# A minibinder at the surface of RsfS

A phenylalanine on a loop of the ribosomal silencing factor RsfS, from an unclassified gammaproteobacterium, sits among side chains from two helices of a 66-residue minibinder. Every structure and outcome described here comes from a predictive model, and none has been tested in the laboratory.

Target sequence: MNKKLNNLIKKNLEEVKAIDTKILDLSKIDAFTEQLIVTTGTSKPHISAISKKITEELKKNKIKVYGFEGRGSKDWVLIDLGEVVLNIMSSSARELYDLESLWDPNL

Starting binder: SREEVLKKLKEIFEKGALEEFEDYLKEVIGDEMFFSIKPFVKRAFKENDKEKILKTVKRVLKFLER

Computed backbone of the complex, before any changes:
Amino acid sequence: MNKKLNNLIKKNLEEVKAIDTKILDLSKIDAFTEQLIVTTGTSKPHISAISKKITEELKKNKIKVYGFEGRGSKDWVLIDLGEVVLNIMSSSARELYDLESLWDPNL
Amino acid sequence: SREEVLKKLKEIFEKGALEEFEDYLKEVIGDEMFFSIKPFVKRAFKENDKEKILKTVKRVLKFLER
């Protein structure tokens, strides 16, 4: 588990006021990533601002972004960092798709 | 049925047909749920890891059945 990457993401999510950040440990599920991070933005501009802050900081730290999905979305942006996949979601999308239950090791 | 879906996905994977796999998976689990695991599909094809992606899809199918 990459503690530097987690700390960088957590710090920057706090700075842009992302809401209710949860880190899901997928290491026990035989998944393609070690962690899934789910956080909430309050509006399309807020989700965009969160996305921009994170990608700018990743670039500054020379961290490779493997994928970026949902650019401009009001509901869901996904940033693939390899060992971590970051989901930035509206509260309604987060409740509806419930990634926290999907990736619950007791599923 | 879940078994029929997994069998068809297995066949598509064995052909190496990434776009066909993605299209069929979108039809089955919907655009948004596919969106959530799209990075895993791409990695499975890159790493040629059929078993792990089928386990992942099975997890999603079981979740959606609830």

That phenylalanine is the target's Phe32. The binder's helix 3 also crosses target strands bearing Glu69, Trp76, Leu78 and Asp80, while its helix 4 reaches the target's Asp30, Leu102 and Trp103. Each mutant alters the binder and is compared with the baseline, the best design so far.

## The Phe32 loop and neighboring strands

The mutant R43L with K52E is predicted to be harmful. In helix 3, Arg43 forms a salt bridge with target Asp80 and hydrogen bonds to the backbone of Phe32 and Gly82; leucine keeps only a contact with Phe32. In helix 4, Glu52 puts a negative charge beside target Asp30, formerly the lysine's salt-bridge partner. Either lost charge pair could matter.

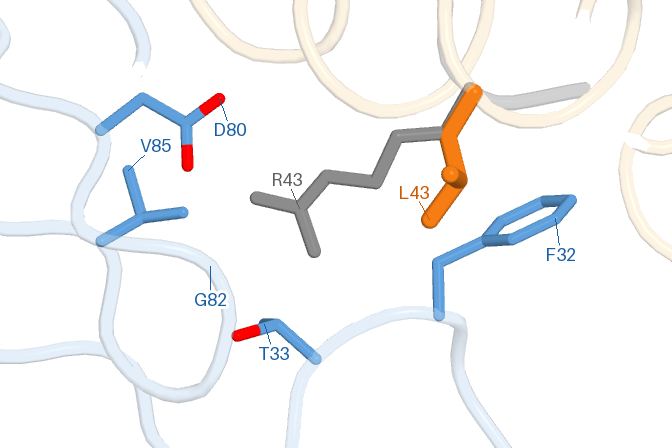
R43L near target Phe32, Asp80 and Gly82, with the old side chain gray, the new one orange and target residues blue. Throughout, dashed lines are the polar contacts of just the one model drawn; the discussion ignores those that don't recur across predictions.

R43P with D49E also scores below the baseline. Glu49, in a binder loop, touches target Phe32 as the aspartate did, but Pro43 makes no lasting contact, and binder Phe40 loses target Val85. Proline cannot replace arginine's polar interactions and may also strain the helix.

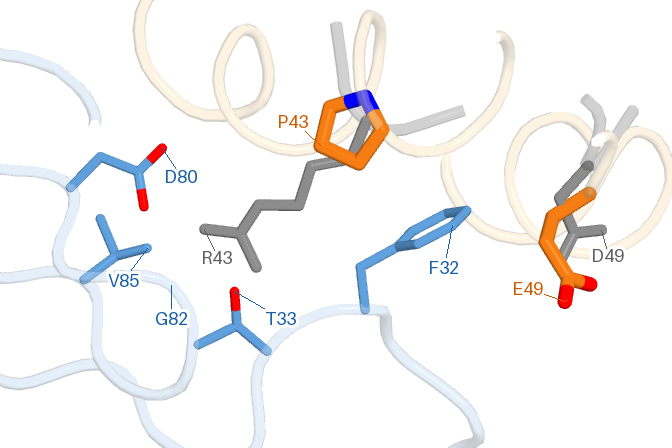
R43P and D49E with target Phe32, Asp80 and Gly82.

The calculation strongly disfavors E32W with S36T, both in helix 3. Tryptophan keeps the glutamate's contact with target Tyr97 and adds Asp75 and Trp76, while threonine adds Leu99 to the serine's contact with Trp76. Binder Phe63 loses target Asp98. The added bulk may shift the binder, but the contacts do not explain so large a drop.

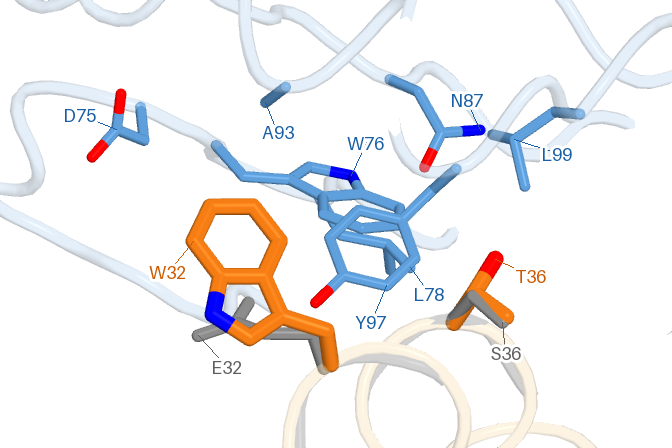
E32W and S36T near target Asp75, Trp76, Tyr97 and Leu99.

P39H with I53M ranks lower. Histidine in helix 3 keeps the proline's contacts with target Leu78 and Asp80 and adds Val85. Methionine in helix 4 still meets target Phe32, though binder Asp49 no longer does. No clear cause emerges from these small changes.

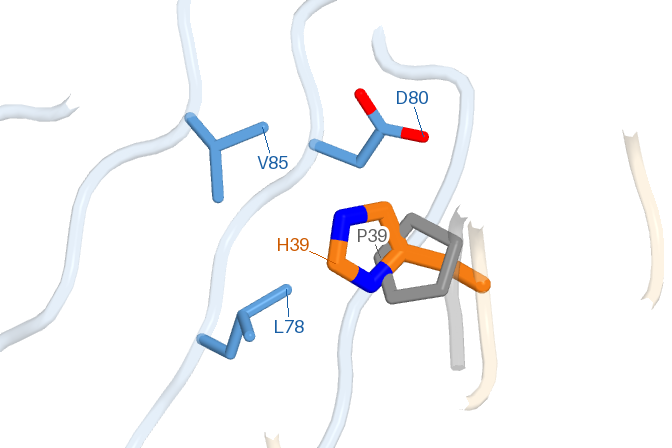
P39H against target Leu78, Asp80 and Val85.

S36A with K52M is predicted to be deleterious. Ala36 stays against target Trp76, and binder Ile37 gains Trp103. Met52 covers the target's Asp30, Ala31 and Phe32 as lysine did, but cannot form the salt bridge. That suggests the charge matters, although neither mutation is tested alone.

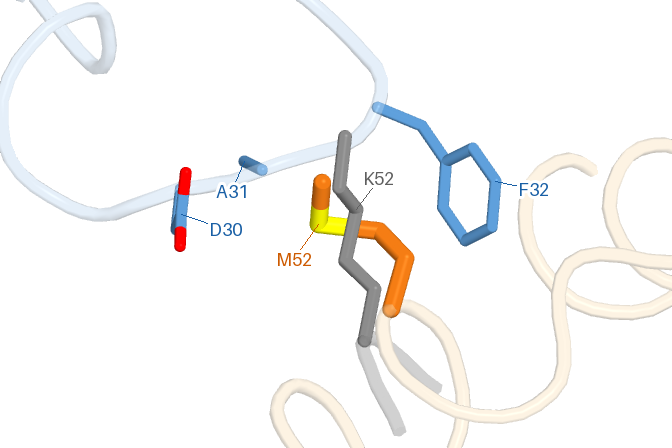
K52M beside target Asp30, Ala31 and Phe32.

F35L with E47Y, in helix 3, is predicted to be neutral. Phe35 lies across the target's Glu69, Gly70, Trp76 and Leu78, whereas leucine reaches only Glu69. Tyr47 loses the glutamate's faint touch on target Phe32. Binder Met33 gains target Leu102, and Phe40 loses Val85. The ring at 35 seems dispensable here, so the starting binder remains the baseline.

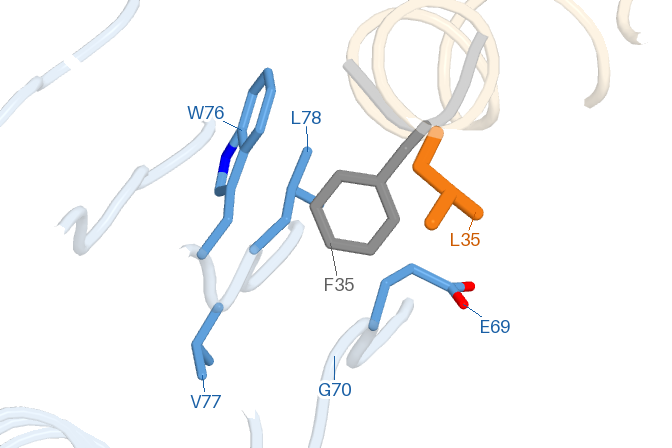
F35L near target Glu69, Gly70, Trp76 and Leu78.

## Between Phe32 and Trp103

E32T with T56W scores far below the baseline. Thr32 adds target Trp76 to the existing Tyr97 contact. In helix 4, Thr56 only grazes the target's Phe32 and Trp103, but tryptophan spreads over both and Ile29 through Ala31, hydrogen bonding to Asp30's backbone. Among other shifts, binder Lys55 loses its salt bridge to Asp30 and Arg59 loses Ile29. The large ring may gain its contacts by displacing its neighbors.

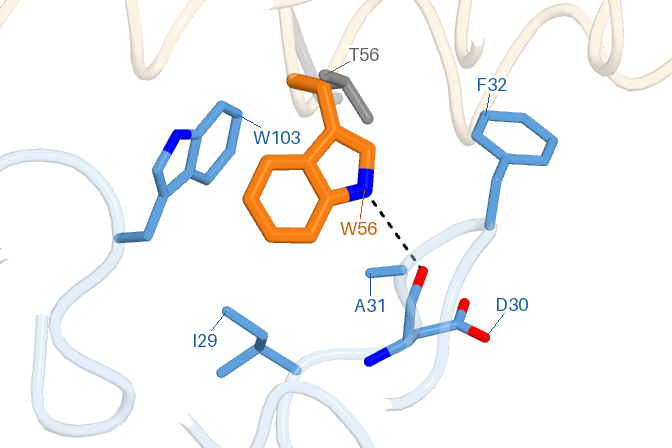
T56W among target Ile29, Asp30, Phe32 and Trp103.

The calculation disfavors R59Y with F63R, in helix 4. Tyr59 keeps target Ile29 and Trp103 but loses Leu107, and exchanges arginine's hydrogen bonds to the Leu102 and Asp104 backbone for one to Trp103. Arg63 bonds to the target backbone at Ser101, Leu102, Asp104 and Leu107, yet gives up much of phenylalanine's packing. Binder Val60 moves from Leu102 to Trp103. The original placement of charge and ring apparently suits this partly hydrophobic patch better.

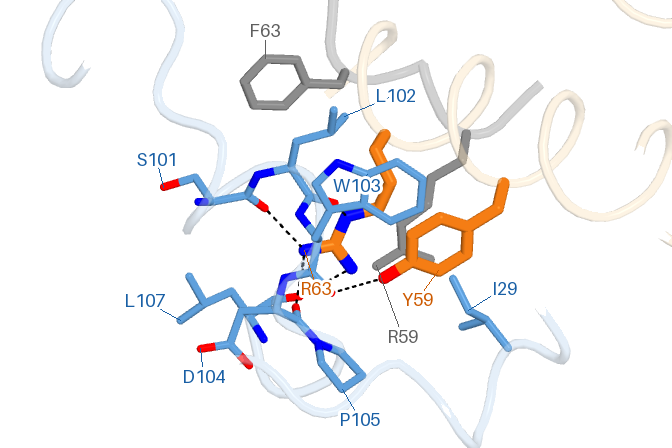
R59Y and F63R near target Ser101, Leu102, Trp103, Asp104 and Leu107.

F40Y with T56L is predicted to be harmful. Tyr40, in helix 3, meets the same target residues as phenylalanine: Phe32, Thr33, Val85 and Trp103. Leu56 makes fuller contact with Phe32 and Trp103 than threonine. Both side chains grow in the same region, so crowding is a plausible cause.

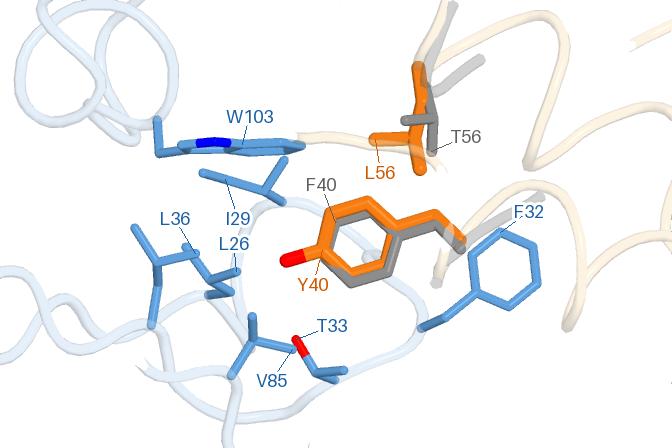
F40Y and T56L with target Phe32, Thr33, Val85 and Trp103.

D49A with I53L is predicted to be harmless, and the baseline stands. Both positions still touch target Phe32, and binder Lys52 gains a hydrogen bond to the backbone of target Ala31. This side of the ring appears to accept modest changes.

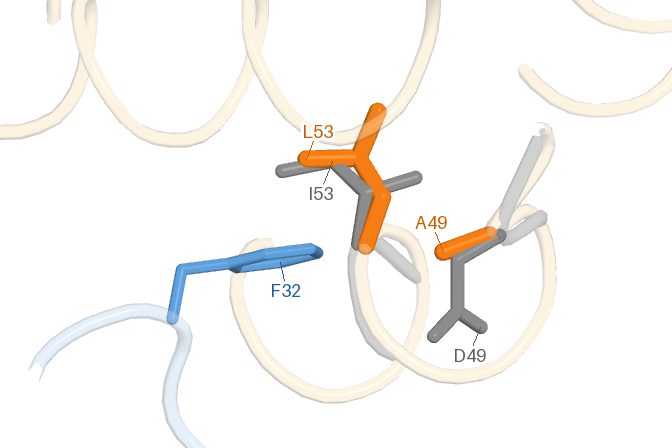
D49A and I53L beside target Phe32.

## Acidic residues along the site

F35Y with R43F ranks below the baseline. Tyr35 retains only target Glu69, and Phe43 only target Phe32, without arginine's salt bridge or hydrogen bonds. The contact changes at 35 and elsewhere match those of the neutral F35L mutant, which points toward losing Arg43 as the likelier cost.

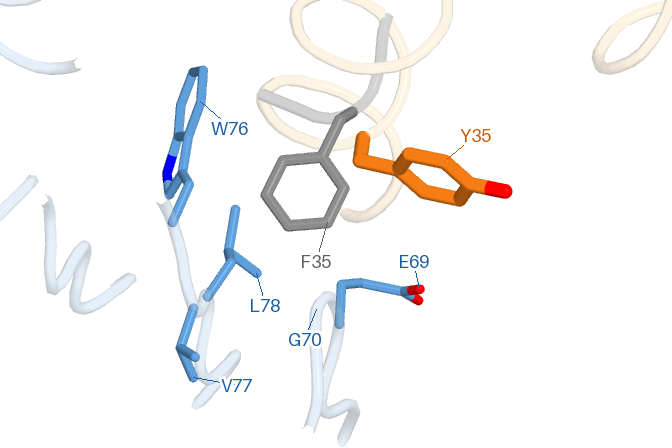
F35Y near target Glu69, Trp76 and Leu78.

K52E with V60P is predicted to be severely deleterious. The model cannot place this binder reliably, so its new contacts are unknown. Glutamate would oppose target Asp30 instead of pairing with it, while proline, replacing a valine that touches target Leu102, could kink helix 4.

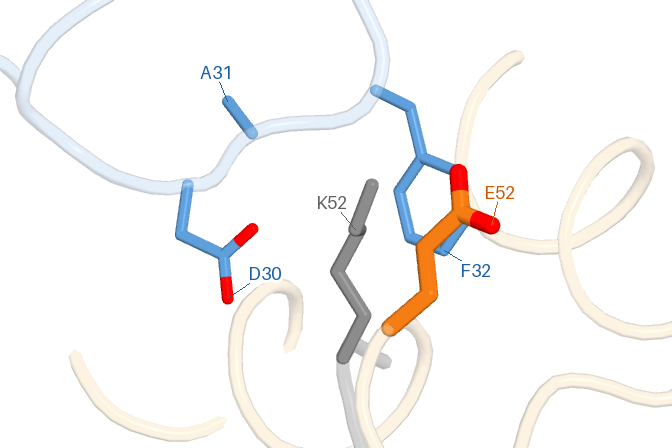
K52E, overlaid on the baseline's pose, beside target Asp30, Ala31 and Phe32.

F35K with F40D is favored by the calculation. Lys35 keeps the ring's contacts with target Glu69, Trp76 and Leu78, loses Gly70, and hydrogen bonds to the Trp76 backbone; its charge may also suit Glu69. Asp40 gives up target Val85 and Trp103 but still touches Phe32 and hydrogen bonds to Thr33. Polar bonds may be worth more here than aromatic bulk, though the credit cannot be divided. Both mutations enter the baseline.

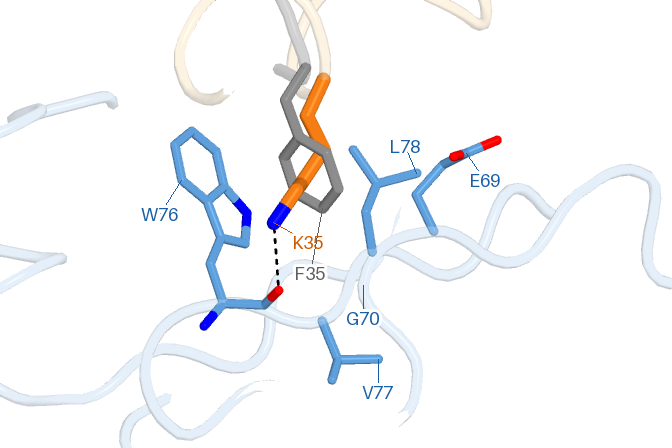
F35K against target Glu69, Trp76 and Leu78.

## Tyr97, Leu102 and the rim of Phe32

M33W with A44L, in helix 3, ranks far lower than this new baseline. Trp33 adds target Leu102 to the methionine's Tyr97 contact, and Leu44 touches target Phe32 as alanine did. However, binder Asp49 and Lys52 both lose Phe32, and binder Glu32 loses the Trp76 contact it has in the baseline. The larger side chains may wedge the surfaces apart.

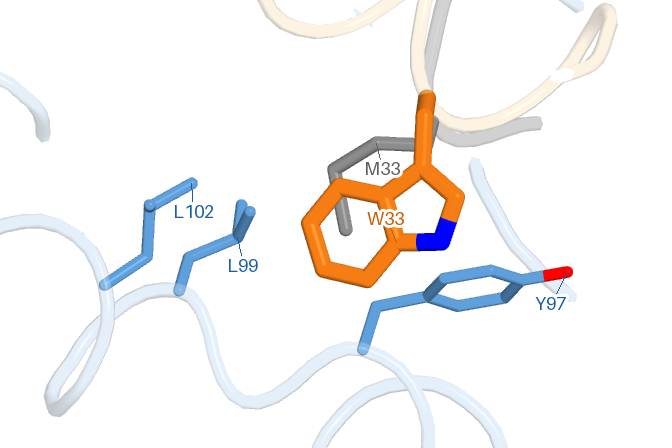
M33W near target Tyr97, Leu99 and Leu102.

The calculation heavily disfavors K52F with R59L. The resulting pose is too uncertain to read contacts from. Neither hydrophobic side chain could reproduce Lys52's salt bridge to target Asp30 or Arg59's bonds to the Leu102 and Asp104 backbone, so helix 4 probably loses important anchors.

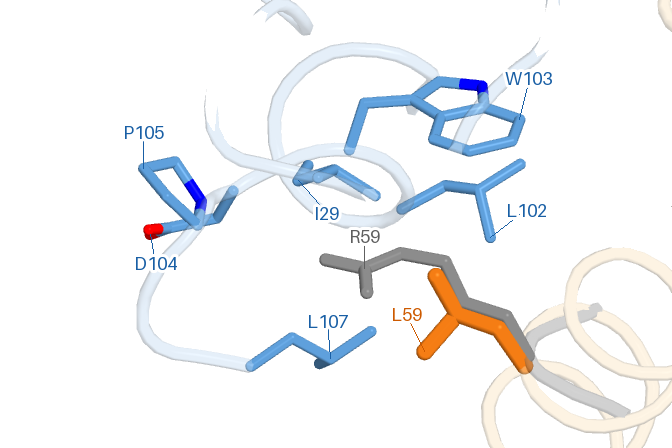
R59L, overlaid on the baseline's pose, near target Ile29, Leu102, Trp103 and Asp104.

K46E with E47Q, in helix 3, is predicted to be beneficial. Position 46 has no stable target contact before or after. Gln47 settles against target Phe32, which glutamate only brushed, perhaps because a neutral amide sits more easily beside a ring. The contacts offer little further explanation. Both mutations are carried forward.

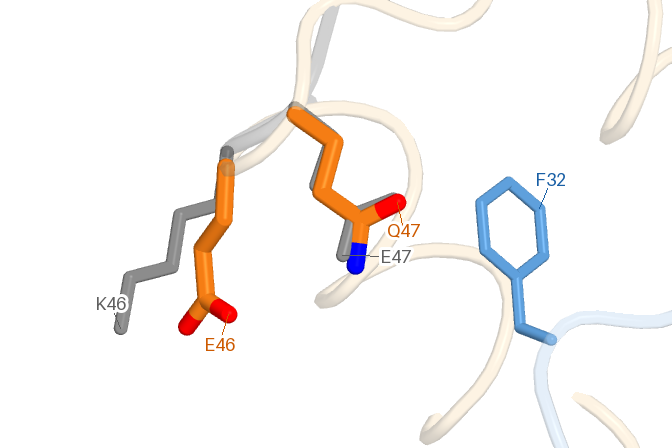
E47Q and K46E with target Phe32.

E32P with S36A scores above the baseline. Pro32 keeps target Tyr97 and lets go of Trp76, which Ala36 touches as serine did. Binder Ile37 gains target Trp103, while Ile53 loses Phe32 and Val60 loses Leu102. Proline may be tolerated this early in helix 3, and alanine generally favors helices. Since S36A also appears in a lower-ranking mutant, with K52M, its own contribution is unsettled. Both mutations are kept.

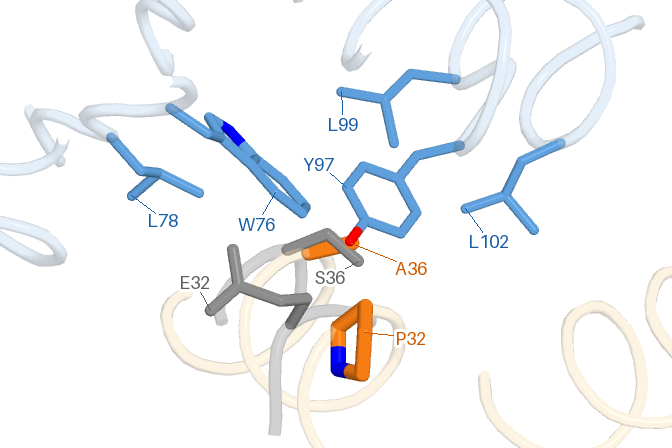
S36A and E32P near target Trp76, Tyr97 and Leu102.

## What this surface asks of a binder

The best design carries E32P, F35K, S36A, F40D, K46E and E47Q. It ranks far higher than the start, and its interface is predicted with confidence.

Final binder: SREEVLKKLKEIFEKGALEEFEDYLKEVIGDPMFKAIKPDVKRAFEQNDKEKILKTVKRVLKFLER

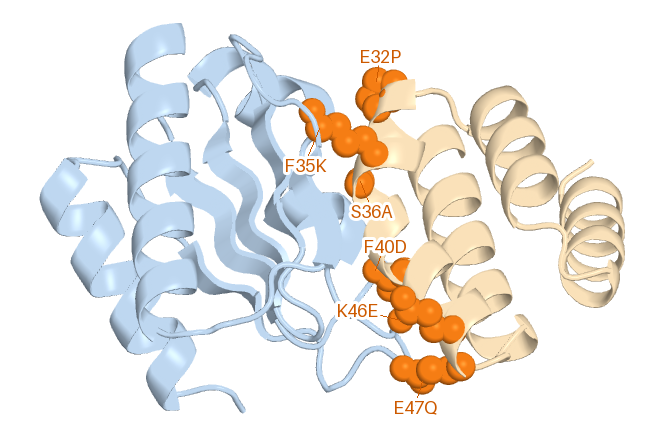
The final complex, with the target pale blue, the binder pale orange and side chains that differ from the start as orange spheres.

The predictions favor positive charges facing the target's acids: binder Lys38 at Glu69, Arg43 at Asp80, Lys52 and Lys55 at Asp30, and Arg66 at Asp98. Every mutant that replaces Arg43, Lys52 or Arg59 ranks lower, although each also carries a second mutation. Near target Leu102 and Leu107, the favored arrangement is Arg59 bonding to the backbone and Phe63 supplying a hydrophobic face.

Along helix 3, the calculation prefers Lys35 and Asp40, hydrogen bonding to target Trp76 and Thr33, over the original pair of phenylalanines. Compact residues at binder positions 32, 36, 39 and 44 go with the best results, as does glutamine at 47 beside target Phe32. Positions 49 and 53 appear more forgiving.

The changes to avoid, by these predictions, are an acid facing target Asp30, proline at binder position 43 or 60, and extra bulk at 32, 33, 44 or 56. Each tryptophan tried reaches more of the target, yet each belongs to a mutant that ranks far lower, so judge a new contact together with the ones it may displace.